# Designing a minibinder against a bacterial neutral metalloproteinase

The target is a bacterial neutral metalloproteinase.

Target sequence: MHYGEEYDNAFWDGTRMVFGDGDGEVFAPFTRSLTVIGHELTHGVTELTLGLVYQGQSGALNESISDVFGVLVQQHSLGQKADEATWLVGAELFLERSTGQALRSMSAPGTAYDDDVLGKDPQPGHMDDYVETQEDNGGVHINSGIPNRAFFLAATAIGGAAWEGAGRVWYDVIESGAVRADADFPAFSRATIDAAAARYGEGASEVAAVQAAWEGVGIEV

Starting binder sequence: MSLSEIIRSVMTLIVLILVDIHKNPGLSDEEYKKMILKKLNKNANKEIAEFFKKAVEKALKRIDDSDDDSDVMKDARRFIKIILEAIIEFIKSQ

Co-folded model of the target and the binder:
């Protein structure tokens, strides 16, 4: 698979950024590389702080945290509230004639693409669809869809700008050092609920929003 | 500074720098470096910058270890290197 060769060119079709073959296509408001840069820089921070093992659920959390802060950079640059954003990762990489819209969708994992070339987006959005695999360090780029959707649900339920609401909760978790390197999804979910309670107070609607978000992806909290 | 304060500062710097790059397309590498250095001078100290340098080095290693040689990844590598150079210059000036 040669992502770079297939996705070097880009276009904007009014609803999505797709990388195409043609010259003269216009890059989206947030550049094709800025989501990648945000993702990789955040991954660097995550590895210095949480040190999440790059395997299984802890690896999927590692990937999700990078995607979260990548889309927050995008939303901040565009001045978007959570309900105004696409929640798409890598949208700038897709060709005009593809049925795909992004590499990943945080709002609807499994729907980023479905075409003859790429196949169907394998990401689950719920624990019922968790993929057991030995590939991809135990599916870290696949199962990251579950915590990605939890963040989306939390951010949209809290409302406003995601980097001021759910994003601050996730910052607090990362900052606290409370999460073990081998944390699974339930352990991380509890850390986010605790962080929301510390920031907003235990009875706050923000805490309920974070709790409901994890329940919405099949994590009992 | 606590580790918590350093992380928050670095995450904020990441956002500020990428927003600046987004709003200012088509600059030279030297112009981007100067712009990033201004952000560091306003928002960082040596301790924050040392942590940020380590995070950027890990990010650069992940990109360098990748088999992906797309133009998008080359552009990302370019900017991550510019960020690293700005951080190194900032640290030397402290």
């Amino acid at each position: 698979m040669h992502y770079g060769e297939e996705y070097d060119n880009a276009f904007w079709d009014g609803t999505r950024m797709v990388f195409g073959d043609g010259d003269g296509e216009v890059f989206a408001p947030f550049t094709r590389s800025l989501t990648v840069i945000g993702h990789e820089l955040t991954h660097g921070v995550t590895e210095l702080t949480l040190g999440l093992v790059y395997q299984g659920q802890s690896g999927a959390l590692n990937e999700s945290i990078s995607d979260v802060f990548g889309v927050l950079v995008q939303q901040h640059s565009l001045g978007q509230k959570a309900d105004e954003a696409t929640w798409l990762v890598g949208a700038e990489l897709f060709l005009e004639r593809s049925t795909g819209q992004a590499l990943r969708s945080m709002s609807a994992p499994g729907t980023a693409y479905d075409d003859d070339v790429l196949g169907k987006d394998p990401q689950p959005g719920h624990m019922d669809d968790y993929v057991e695999t030995q590939e991809d360090n135990g599916g870290v780029h696949i199962n990251s869809g579950i915590p990605n959707r939890a963040f989306f649900l939390a951010a949209t339920a809290i409302g406003g700008a995601a980097w001021e609401g759910a994003g601050r909760v996730w910052y607090d978790v990362i900052e606290s050092g409370a999460v073990r390197a081998d944390a699974d999804f339930p352990a991380f979910s509890r850390a986010t609920i605790d962080a929301a309670a510390a920031r907003y107070g235990e009875g706050a609607s923000e805490v309920a929003a974070v709790q409901a978000a994890w329940e919405g992806v099949g994590i009992e909290v | 500074m606590s580790l918590s304060e350093i992380i928050r500062s670095v995450m904020t710097l990441i956002v500020l720098i990428l927003v600046d790059i987004h709003k200012n397309p088509g600059l030279s590498d030297e112009e981007y470096k100067k712009m990033i250095l201004k952000k560091l001078n306003k928002n960082a100290n040596k301790e924050i910058a040392e942590f940020f340098k380590k995070a950027v080095e890990k990010a650069l290693k992940r990109i360098d270890d990748s088999d992906d040689d797309s133009d998008v990844m080359k552009d990302a590598r370019r900017f991550i290197k510019i960020i690293l150079e700005a951080i190194i210059e900032f640290i030397k000036s402290q």

All structures and binding effects here are model predictions, and experiments might show otherwise.

## 1. R62M

The sequence containing R62M is predicted to bind about as tightly as the starting binder. In binder helix 3, R62 forms a salt bridge with target E40 and rests against target H43. Methionine keeps only the H43 contact, which suggests that the salt bridge brings little net benefit. The starting binder remains the best design so far.

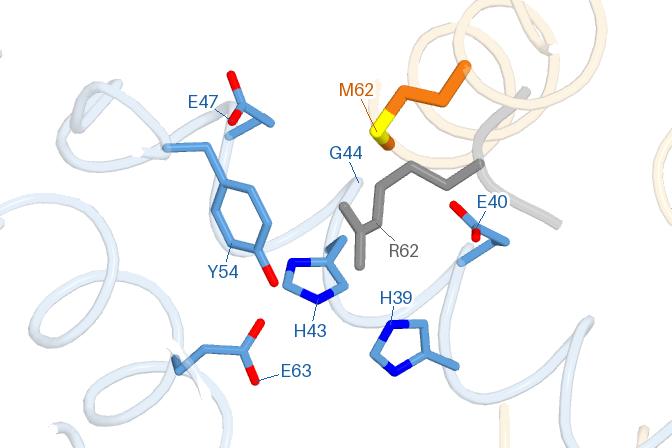
R62M near target E40 and H43, with the old side chain gray, the new one orange and target residues blue. Dashes in these pictures mark polar contacts in a single prediction; the description keeps to bonds found in a majority of the models.

## 2. F51Y and D68A

For the variant with F51Y and D68A, the predicted verdict is impaired binding. In binder helix 3, F51 touches target V45 and L48, whereas tyrosine reaches only L48. Binder H22 also loses target F30. Binder loop position 68 makes no lasting target contact with either side chain. The added hydroxyl may suit the nonpolar patch poorly, but the two effects cannot be separated. Both mutations are dropped.

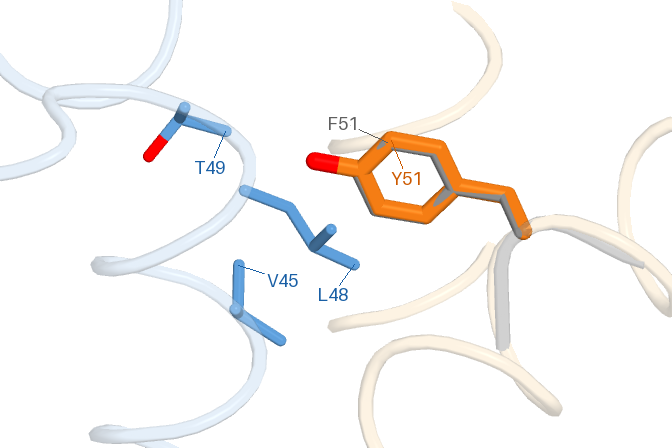
F51Y beside target V45, L48 and T49, with the old binder laid onto the new pose.

## 3. I80V

Against the best design so far, the I80V variant is expected to bind about equally well. Shortening this side chain in binder helix 4 trades target I37 for L41. The binder shifts, gaining contacts such as its R8 with target E175 and losing others, such as its I21 with target L34. These changes may offset one another, and I80 stays.

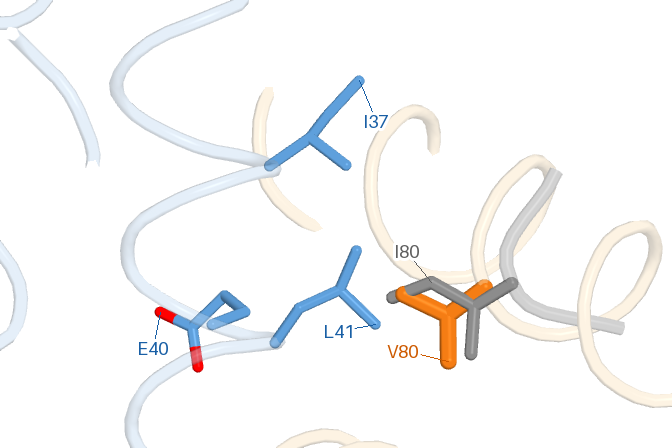
I80V near target I37, E40 and L41.

## 4. R62H

The sequence containing R62H is predicted to bind more tightly. Histidine gives up the salt bridge to target E40, but hydrogen-bonds to target H43 and lies against both H43 and Y54. A compact polar ring seems to fit here better than the flexible chains of arginine or methionine.

The binder also moves. Its S4 and I7 reach target E175 and its L18 meets target L41, while contacts with target F30, L34 and T42 disappear. R62H is carried forward.

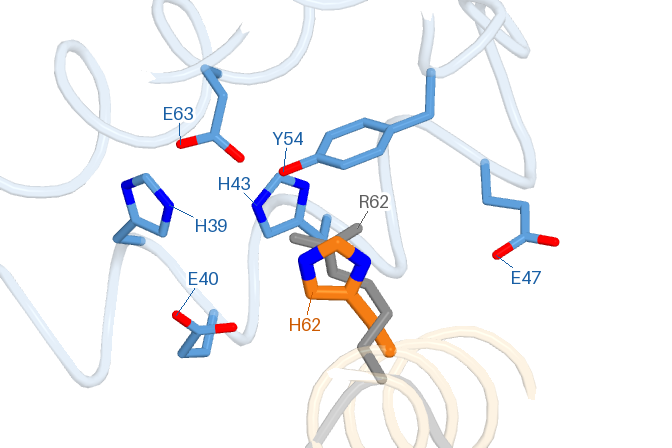
R62H among target E40, H43 and Y54.

## 5. D75E

The computed verdict on the D75E variant is equivalent binding. In the current pose, D75 of binder helix 4 only grazes target T31. The longer glutamate reaches target R32 but forms no salt bridge, and this contact apparently adds little. The mutation is set aside.

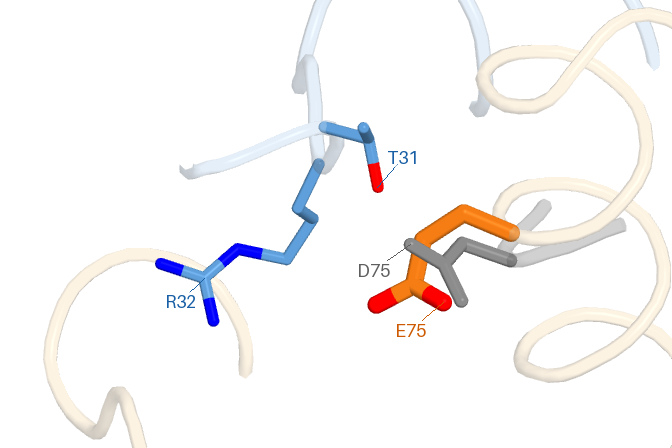
D75E beside target T31 and R32.

## 6. L3K and H62R

Compared with the best design so far, the variant with L3K and H62R is predicted to bind more weakly. In binder helix 1, L3 has no stable target contact, while lysine touches target E175. Binder R62 recovers its salt bridge to target E40 but forfeits the hydrogen bond to target H43 and the contact with Y54.

Design 4 makes the loss of histidine a likely cause. L3K may contribute too, since the pose shifts and nearby binder R8 loses a salt bridge to target E175. Neither mutation is kept.

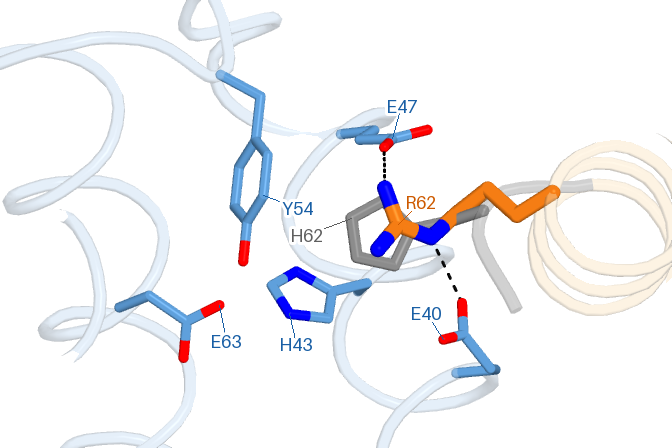
H62R among target E40, H43 and Y54.

## 7. R8D

The sequence containing R8D binds with essentially unchanged tightness in the model. This charge reversal in binder helix 1 replaces a salt bridge to target E175 with one to target R168, and the aspartate hydrogen-bonds to target Y171. It also sits near the negative E175, where repulsion may cancel any gain. Binder R8 stays.

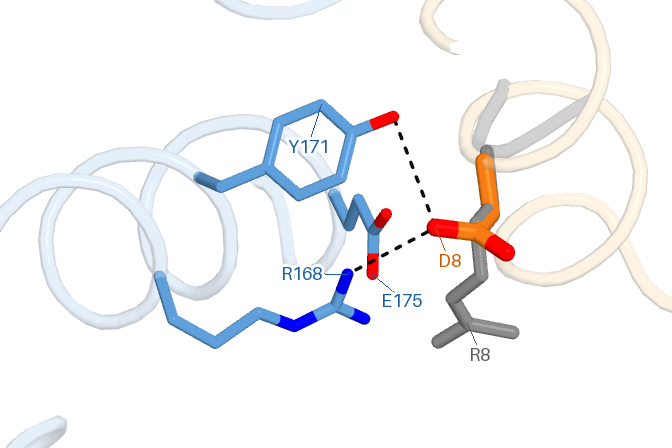
R8D near target R168, Y171 and E175.

## 8. S4K

For the S4K variant, the prediction is an equivalent binder. In binder helix 1, serine hydrogen-bonds to target E175. Lysine instead lies along target E175 and S176 without forming a salt bridge. The exchange appears to be an even one, and S4 is retained.

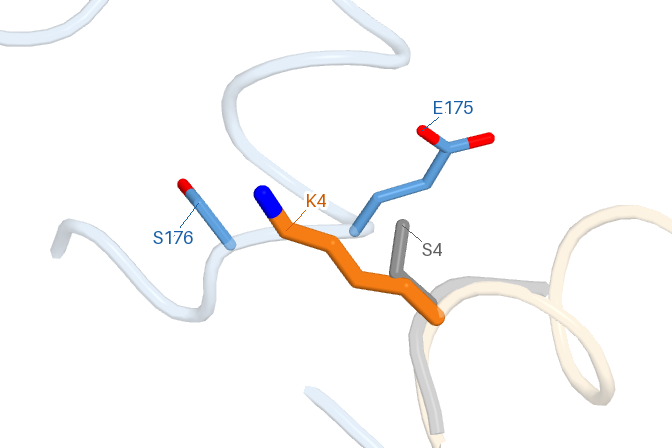
S4K beside target E175 and S176.

## 9. A55V

Set against the best design so far, the A55V variant is predicted to bind more tightly. In binder helix 3, alanine sits against target G44 and V45. Valine keeps both and adds target L48. Because glycine has no side chain, G44 plausibly leaves a hollow that valine fills more fully. Nearby, binder A59 gains target L41, while binder K54 and K58 lose target L48 and G44, respectively. A55V joins R62H.

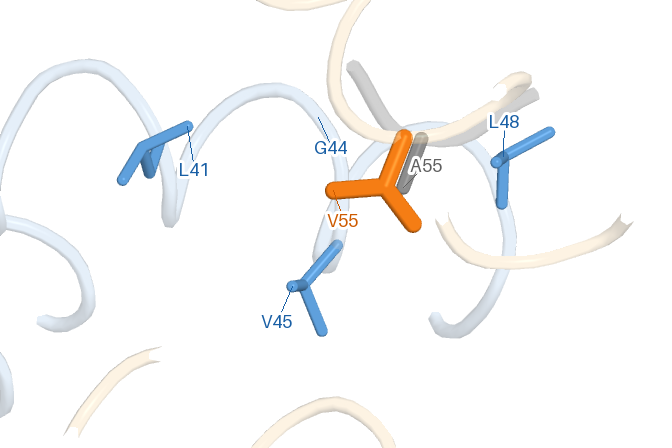
A55V against target L41, G44, V45 and L48.

## 10. I7L and D75E

The sequence containing I7L and D75E is expected to bind more tightly. In binder helix 1, leucine preserves isoleucine's contacts with target T49 and E175 and adds target Y171. Binder D75 only brushes target R32, whereas E75 touches target T31 and forms a salt bridge with R32. Binder I14 loses target L41.

D75E alone makes little difference in design 5, which hints at a role for leucine. However, the salt bridge is absent there and I7L is never tested alone, so either mutation could contribute. Both are carried forward.

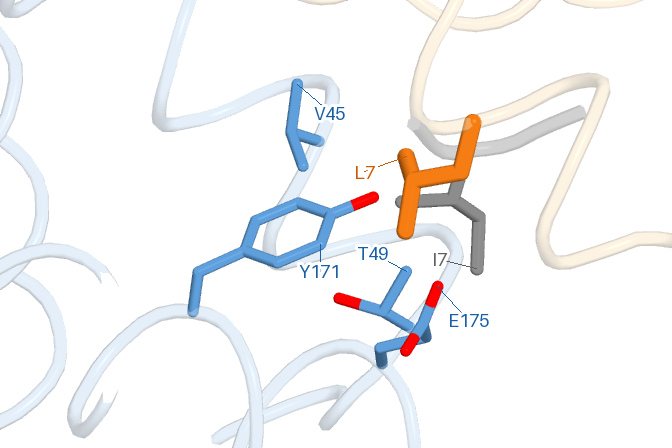
I7L near target T49, Y171 and E175.

## 11. S70M

The modelled verdict on the S70M variant is equivalent binding. Serine in this binder loop skims target T15, and methionine makes similarly marginal contact with target L103. The larger nonpolar side chain apparently finds no pocket to fill, and S70 stays.

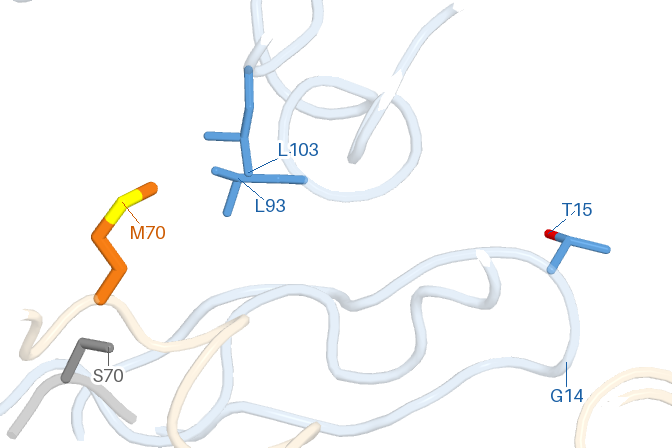
S70M near target T15 and L103.

## 12. D71F

Relative to the best design so far, the D71F variant is predicted to bind about the same. In binder helix 4, aspartate hardly reaches target T31. Phenylalanine settles against target F30, but binder E75 loses its packing against target R32, perhaps offsetting the aromatic contact. D71F is not kept.

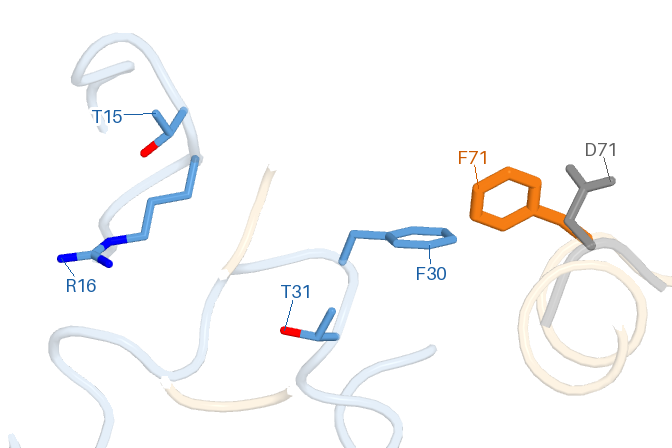
D71F near target F30 and T31.

## 13. V19T and A76Q

The sequence containing V19T and A76Q is computed to bind more tightly. In binder helix 1, threonine keeps valine's contact with target S77 and adds a hydrogen bond to it. In helix 4, alanine scarcely reaches target I37, whereas glutamine lies against target R32, S33, V36 and I37 and hydrogen-bonds to the backbone of T31 and S33.

Elsewhere, binder I14 regains target L41, binder H22 gains a backbone hydrogen bond with target R32, and binder E75 moves from target R32 to F30. Both mutations seem to place polar groups where partners are available, though their shares of the gain are unknown. Both are kept.

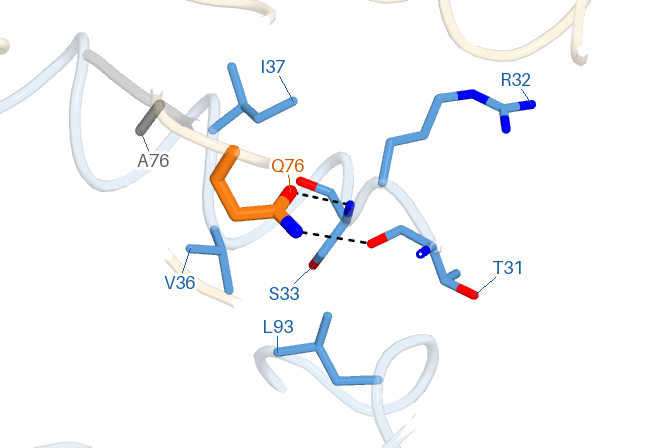
A76Q among target T31, R32, S33, V36 and I37.

## 14. F51L and F79Q

For the variant with F51L and F79Q, the prediction is an impaired binder. Binder F51 rests on target L48, which leucine only grazes. In binder helix 4, F79 covers target R32 and I37, while glutamine touches target F30 instead. Binder I21 and H22 lose their backbone hydrogen bonds with target R32, and binder Q76 loses its bond to target T31. Either ring may supply packing that the smaller replacement cannot. Both phenylalanines stay.

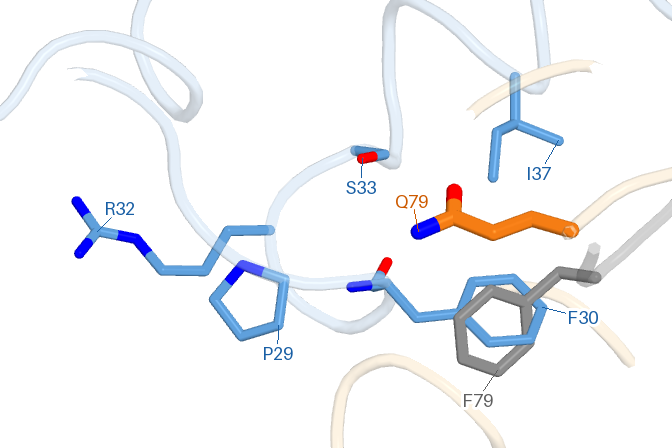
F79Q near target F30, R32 and I37.

## 15. E75Y

Against the best design so far, the E75Y variant is expected to bind more weakly. Binder E75 touches target F30. Tyrosine contacts target F30, T31 and I37 and hydrogen-bonds to the backbone of the first two. Yet binder I21, H22 and Q76 lose the same hydrogen bonds as in design 14, suggesting that the bulky ring disrupts a more valuable network. E75 is retained.

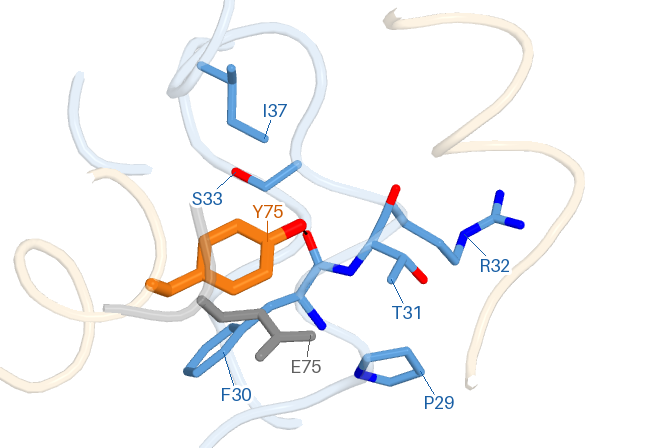
E75Y near target F30, T31, R32 and I37.

## What this target wants from a binder

The best design overall is design 13, which carries I7L, V19T, A55V, R62H, D75E and A76Q. It is predicted to bind far better than the starting binder, and its interface is modelled with confidence.

Final binder sequence: MSLSEILRSVMTLIVLILTDIHKNPGLSDEEYKKMILKKLNKNANKEIAEFFKKVVEKALKHIDDSDDDSDVMKEQRRFIKIILEAIIEFIKSQ

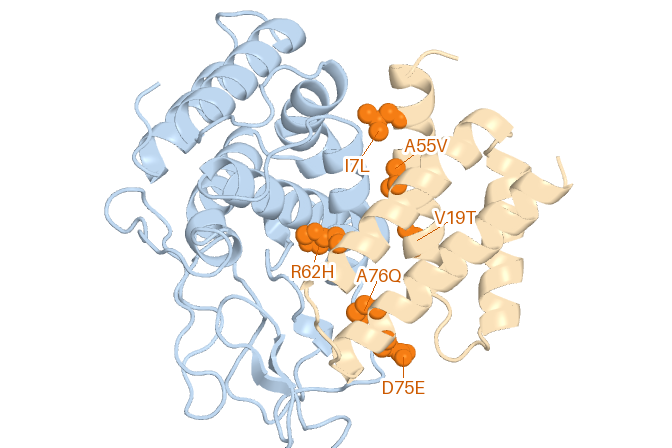
The whole final complex, with the target pale blue, the binder pale orange and side chains that differ from the start as orange spheres.

The predictions favor a nonpolar core against the target helix that bears I37, L41, V45 and L48. Binder M11, I14, L18, F51, V55, A59, F79 and I80 supply it. The clearest single gains are valine at binder position 55, over target G44, and histidine at 62, beside target H43 and Y54.

Around this core, the predictions favor leucine at binder position 7 against target Y171, threonine at 19 bonding to target S77, and glutamate at 75 and glutamine at 76 along the target loop from F30 to S33. These gains come from paired mutations, so individual credit is less certain. The substitutions tried at binder positions 4, 8, 70, 71 and 80 change predicted binding little.

The predictions disfavor tyrosine at binder position 75 and the mutation pairs that remove H62, F51 or F79. New contacts alone are a poor guide, especially when they cost existing hydrogen bonds with target T31 and R32.